The starting design is a 66-residue minibinder with three helices, set against a bacterial phosphoglycerate mutase. The structures and binding effects described here all come from computation, not from measurement.

Target sequence: MTVWFVTHAEPVVDPTVPIGSWGLSPVGRARAGAWRAPVSCPVVSSTERKAVETAELVAGGRPVDQDPALGEIDRSATGYLPFDEFDALVDAFFARPTESVRGWERAVDAQDRIVTAVRSHAGAGDVVLVSHGAVGALLRASLSGEPIARTAEQPGMGSVLTLDPVSWRATSGWQRLPLPA

Starting design: MFTEEERRERKRRNAAAQKRLEERYPEIFPGGTPASVEELQRLQNEHYDELSEDDKDLLDYVFSLY

Predicted complex (target, then binder):
């Protein structure tokens, strides 16, 4: 029994549009379209457009269900931020996991949410879950028994982490989805 | 999983990449450092096939936070 935890691929960044409505860029579509789970199994996505589009490509025509519990950390209190300010807040989020930094969801709460969501979808067998980078780092910390830390983050957008939901262990590190030549 | 040293090295490489890109594409980066997310997206859209792996890693880092 295996969970493939996949992060959304590269989006089109548009500060004039809510982050949840960003679709995949051409590079993102190529990346997400180049990978499939090794077995046919259900695909469940979070609700943001970039995650849904990633899931649709990974599913290759199979139905995709959605679950808002697979969503990214709730950072709606700040909305879009310039990169340097955003990067510093992400550092603070991971460094102070029991605090709400700038009104964001606490890292401990987001970890509990993503762990619960992954366990809830793993009960019926193999599954692909399409989700996000920050909650992916929180999930990885839980699977390793390590403290919450940004060192668990993915190397780039469109990555996969495999895990055994019975033993609650990662069975891979982060692996970048391939970009076709 | 990154170590803290690996994270610091990635940030140093990204800063160096950004400086080279600002010099190479001054019409995309007229304000200089720090580059905006919009400027980096324009670089990706218009020049991706010209970019080195270090340049692509900068884009990966910036956009992986969104």
């Amino acid at each position: 029994m295996t969970v493939w935890f996949v992060t959304h691929a590269e989006p089109v960044v548009d500060p004039t549009v809510p982050i949840g409505s960003w679709g995949l860029s051409p590079v993102g579509r190529a990346r997400a379209g180049a990978w499939r789970a090794p077995v046919s199994c259900p695909v469940v996505s979070s609700t943001e457009r970039k995650a849904v589009e990633t899931a649709e490509l990974v599913a290759g025509g199979r139905p995709v269900d959605q679950d808002p519990a697979l969503g990214e950390i709730d950072r709606s209190a700040t909305g879009y931020l310039p990169f340097d300010e955003f990067d510093a807040l992400v550092d603070a989020f991971f460094a102070r996991p029991t605090e709400s930094v700038r009104g964001w969801e606490r890292a401990v709460d987001a970890q509990d949410r993503i762990v619960t969501a992954v366990r809830s979808h793993a009960g019926a067998g193999d599954v692909v879950l399409v989700s996000h980078g920050a909650v992916g780092a929180l999930l990885r910390a839980s699977l390793s028994g390590e403290p919450i830390a940004r060192t668990a983050e993915q190397p780039g957008m469109g990555s996969v982490l495999t895990l055994d939901p019975v033993s609650w262990r990662a069975t891979s590190g982060w692996q970048r989805l391939p970009l076709p030549a | 999983m990154f170590t803290e040293e690996e994270r610091r090295e990635r940030k140093r490489r990204n800063a160096a990449a950004q400086k080279r890109l600002e010099e190479r594409y001054p019409e995309i980066f007229p304000g200089g450092t720090p580059a905006s997310v919009e400027e980096l997206q324009r670089l990706q859209n218009e020049h991706y096939d010209e970019l080195s792996e270090d340049d692509k890693d900068l884009l990966d880092y910036v956009f992986s936070l969104y």

The binder's N-terminus and first helix lie along target residues R150 to P155. Its second helix runs past target V12, V13 and P15, while its third helix and C-terminus meet an aromatic patch that includes target Y80, F83 and F86.

## Variant 1: S36→I

Binder S36 sits in a loop and has no steady contact with the target. Can an isoleucine there matter?

Prediction: Computed binding goes up, and the change is kept. I36 makes no steady contact either, so the contacts do not explain the gain.

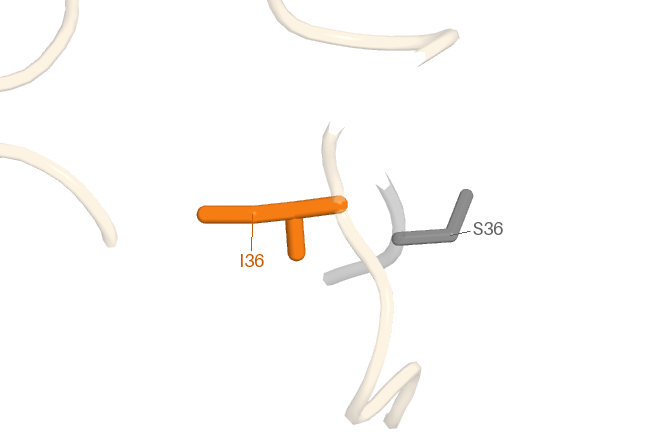
S36→I, with the old side chain gray and the new one orange; target residues, blue in close-ups, are too distant to appear here. Throughout, dashed lines are the polar contacts of just the one model drawn; the description keeps to bonds found in a majority of the models.

## Variant 2: Q44→K

In helix 2, binder Q44 rests against target E10 and V27 and hydrogen-bonds to S25. What does lysine do in its place?

Prediction: The variant scores far below the best design so far and is dropped. No reliable bound arrangement emerges, leaving no contacts to interpret.

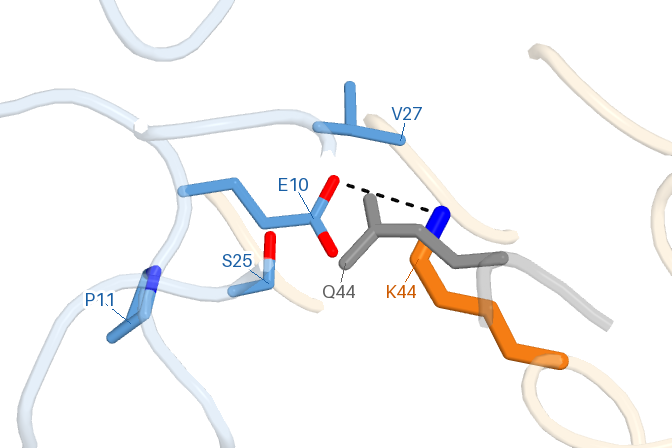
Q44→K with target E10, P11, S25 and V27.

## Variant 3: R7→W

Binder R7, in helix 1, forms salt bridges with target D91 and E153 and lies against T151 and the positively charged R150. How does tryptophan compare?

Prediction: Predicted affinity is higher, and W7 is carried forward. It packs against target R150, T151 and E153. A broad, neutral ring probably relieves the repulsion from R150 and packs well enough to outweigh the lost salt bridges.

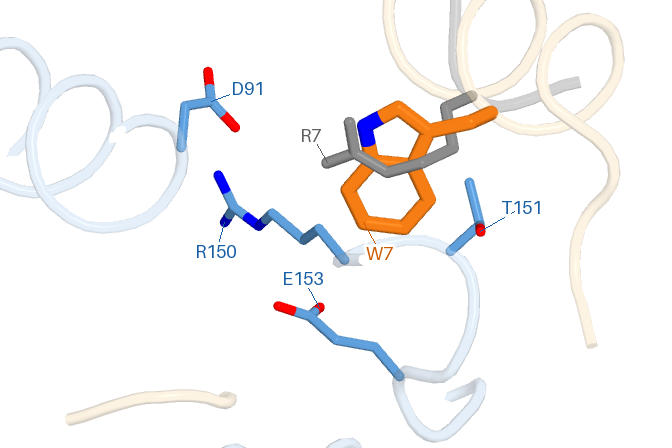
R7→W with target D91, R150, T151 and E153.

## Variant 4: R10→Y

Also in helix 1, binder R10 hydrogen-bonds to the backbone of target P155. What happens with tyrosine?

Prediction: Computed binding goes down sharply, so R10 stays. Tyrosine only grazes target P155, and binder F2 loses its packing there too. Arginine's long, flexible reach seems to suit this backbone bond.

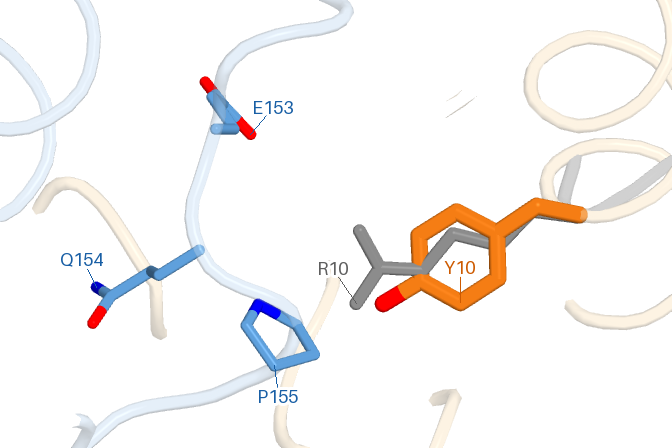
R10→Y with target E153, Q154 and P155.

## Variant 5: G31→A

Binder G31 is a loop residue with no lasting target contact. Does adding a methyl group make a difference?

Prediction: Predicted affinity is about the same, and G31 is retained. Alanine also stays clear of the target. A hydrogen bond appears between binder Y61 and target R150, without evident benefit.

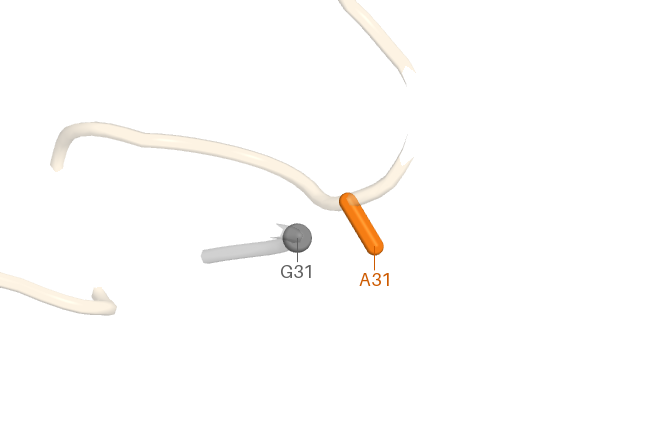
G31→A, with no target residue near enough to draw.

## Variant 6: F2→H + Y61→R + Y66→N

Binder F2 shares a backbone hydrogen bond with target T151 and touches T151 and P155. Binder Y61, in helix 3, contacts target F83 and bonds to D87. The binder's terminal Y66 nestles against target W22, Y80 and F86 and bonds to R75 and L81. What if all three become more polar?

Prediction: The combination is strongly disfavored by the calculation and is discarded. H2 keeps only the backbone bond. R61 still touches target F83 and pairs with D87, but sits near R150. N66 touches target W22 and bonds to K50 and R75, losing Y80 and F86. Reduced aromatic packing is a plausible cause, though no single change can be blamed.

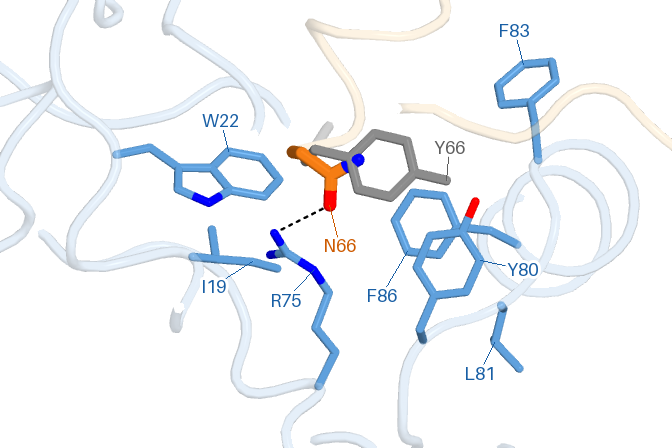
Y66→N with target I19, W22, R75, Y80, L81, F83 and F86.

## Variant 7: Q44→K + Y48→E

In the best design so far, binder Q44 just brushes target E10, P11 and S25, while binder Y48, a turn along helix 2, leans on target V27 and L179. How does a pair of charged replacements fare?

Prediction: The pair is favored by the calculation, and both changes are kept. K44 forms a salt bridge with target E10, and E48 scarcely reaches V27. Since Q44→K alone fared badly, context appears to matter. E48 may help position the lysine, but it is never tested alone, and the binder has also gained W7 since then.

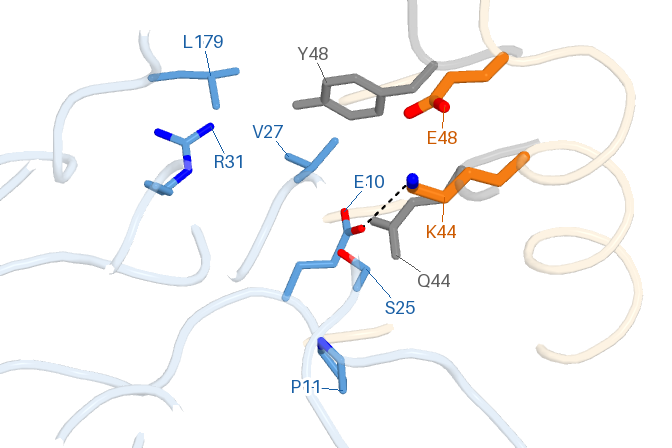
Q44→K + Y48→E with target E10, P11, S25, V27, R31 and L179.

## Variant 8: F2→S

In the N-terminal loop, binder F2 lies against target T151 and P155, with its backbone bonded to T151. Would a small serine serve there?

Prediction: Predicted affinity is lower, so F2 remains. S2 holds no steady contact, and binder M1 loses target R140. A bulky side chain probably helps keep this backbone in place.

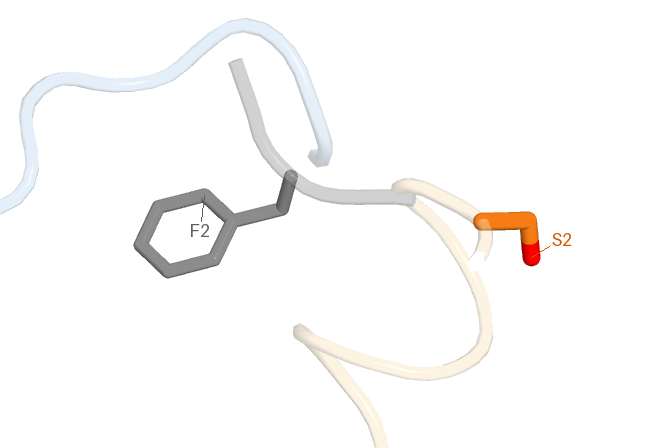
F2→S, with the old binder laid onto the new pose and no target residue close enough to draw.

## Variant 9: Y61→R

Binder Y61 now packs against target F83 and D87 and hydrogen-bonds to D87 and R150. What does arginine do as the only change?

Prediction: It underperforms in silico and is set aside. R61 gains a salt bridge to target D87, but loses F83 and brings positive charge near R150. Those costs likely exceed the gain.

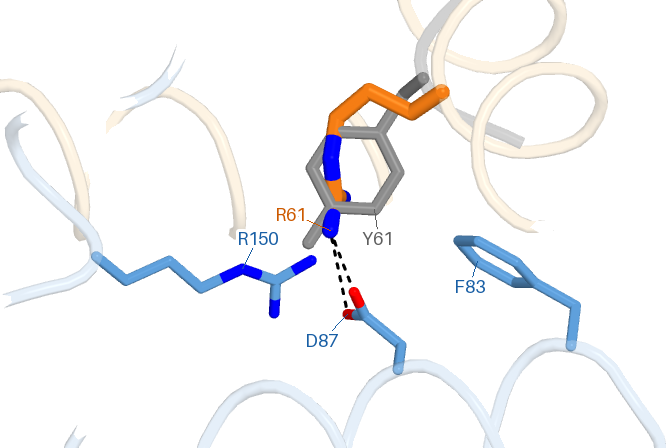
Y61→R with target F83, D87 and R150.

## Variant 10: Y66→T

Binder Y66 sits among target I19, W22, Y80 and F86. Its hydroxyl bonds to the target backbone at L81 and F83, and its own backbone bonds to K50 and R75. How does threonine fit?

Prediction: Computed binding goes down steeply, and Y66 stays. The binder cannot be placed with confidence. Threonine is presumably too short to fill the pocket or reach the same backbone partners.

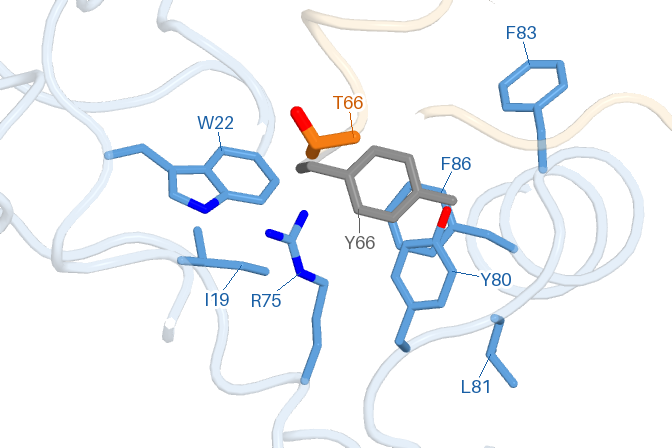
Y66→T with target I19, W22, R75, Y80, L81, F83 and F86.

## Variant 11: F2→W + E4→K

Binder F2 contacts target T151 and P155, while binder E4, in helix 1, only skims T151. What follows from a larger ring and a reversed charge?

Prediction: Computed binding is essentially unchanged, and neither change is adopted. W2 keeps the contacts with target T151 and trades P155 packing for a bond to the E153 backbone. K4 remains peripheral. Position 2 appears to tolerate another large aromatic, at least in this pairing.

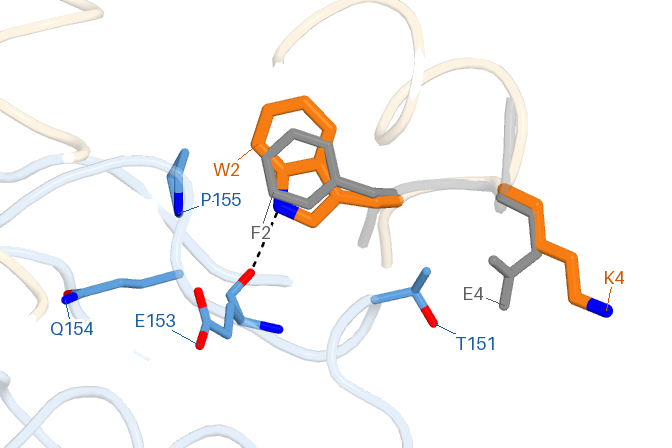
F2→W + E4→K with target T151, E153, Q154 and P155.

## Variant 12: L65→F

At the end of helix 3, binder L65 touches target F83, F86 and D87, and its backbone bonds to R75. Does phenylalanine suit this neighborhood?

Prediction: The variant scores below the best design so far, so L65 is retained. F65 reaches target V90 and R150 but leaves D87, and binder F2, A35 and Y66 each lose a contact. The larger ring may nudge the binder out of position.

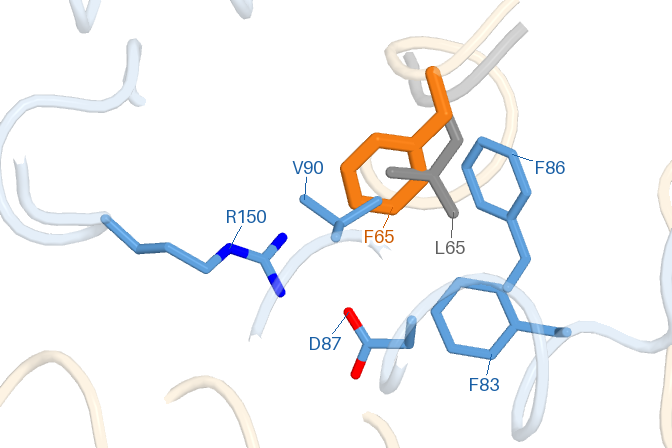
L65→F with target F83, F86, D87, V90 and R150.

## Variant 13: L40→F

Binder L40, in helix 2, makes no steady target contact. What does the same substitution do here?

Prediction: It outperforms the best design so far in silico and is kept. F40 and binder Q18 now pack against target F83, and binder A35 forms a backbone hydrogen bond with it. The ring may help the binder settle around this target residue.

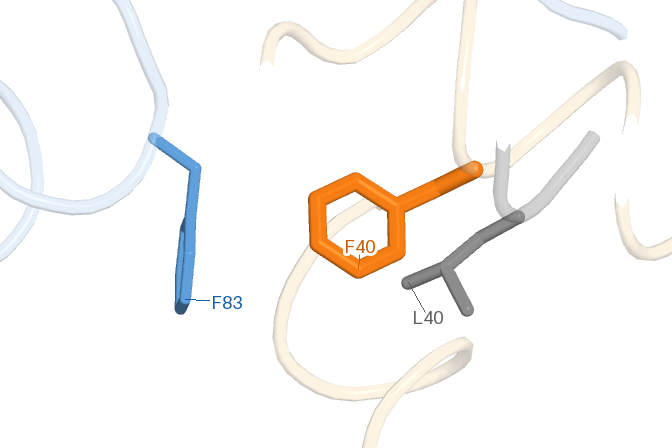
L40→F with target F83.

## Variant 14: F63→L

Binder F63, in helix 3, lies against target E10, V13 and M157. What is the effect of a smaller leucine?

Prediction: Predicted affinity holds about level, and F63 stays. L63 loses target V13 but retains E10 and M157, suggesting that a nonaromatic hydrophobic side chain is enough.

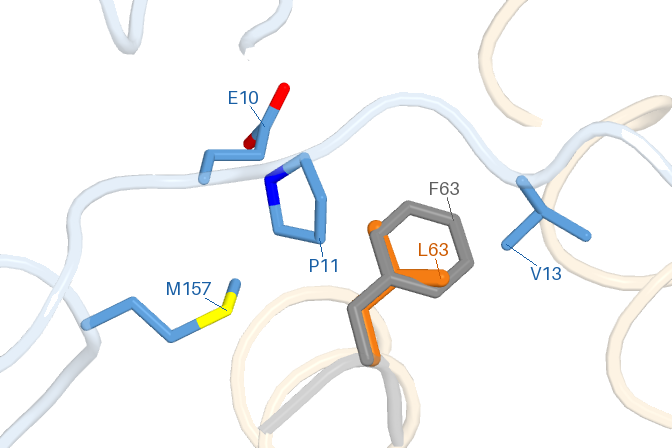
F63→L with target E10, P11, V13 and M157.

## Variant 15: R24→K + A35→F + E39→D

Binder R24 in helix 1 and E39 in helix 2 have no steady target contacts, while loop residue A35 bonds backbone to backbone with target F83. How do these three changes fare together?

Prediction: Computed binding goes up, and all three are kept. F35 preserves the backbone bond, K24 and D39 make no steady contact, and binder I36 and F40 lose their packing against target P82 and F83, respectively. The contacts do not account for the gain, and no one change can take credit.

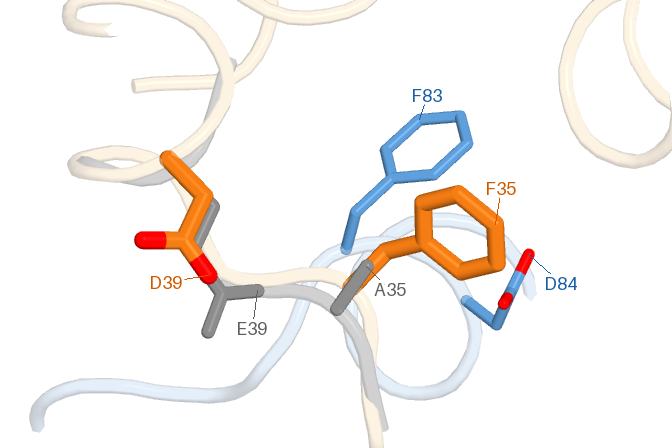
A35→F + E39→D with target F83 and D84.

## The resulting design

The best design overall carries R7→W + R24→K + A35→F + S36→I + E39→D + L40→F + Q44→K + Y48→E. It scores far above the start in the calculation, with a confidently predicted interface.

Final design: MFTEEEWRERKRRNAAAQKRLEEKYPEIFPGGTPFIVEDFQRLKNEHEDELSEDDKDLLDYVFSLY

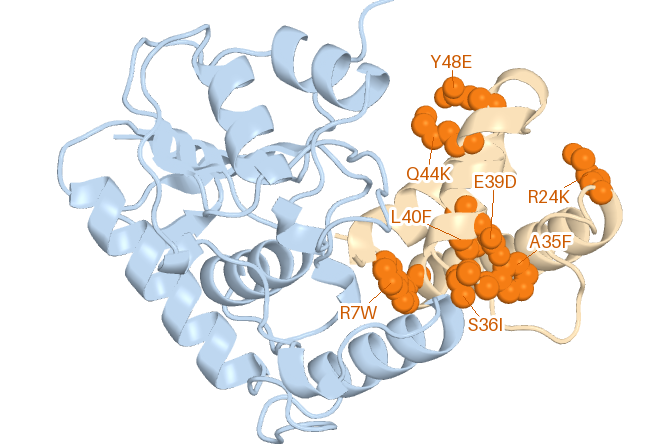
The whole final complex, with the target pale blue, the binder pale orange and side chains that differ from the start as orange spheres.

## What this target wants from a binder

The predictions favor close packing on the target's aromatic patch: tyrosine at binder position 66 for bulk and hydrogen bonds, leucine at 65, and tyrosine at 61. Phenylalanine at 40 and isoleucine at 36 are also favored, though direct contacts explain them less well.

Along target R150 to P155, they favor a large aromatic at binder position 2, tryptophan at 7, and arginine at 10 to reach the backbone. Lysine at 44 pairs with target E10, but is favored only in the design that also carries binder E48 and W7.

The calculations argue against small polar side chains at binder positions 2 and 66, tyrosine at 10, phenylalanine at 65, and arginine at 7 or 61, where its charge sits close to target R150.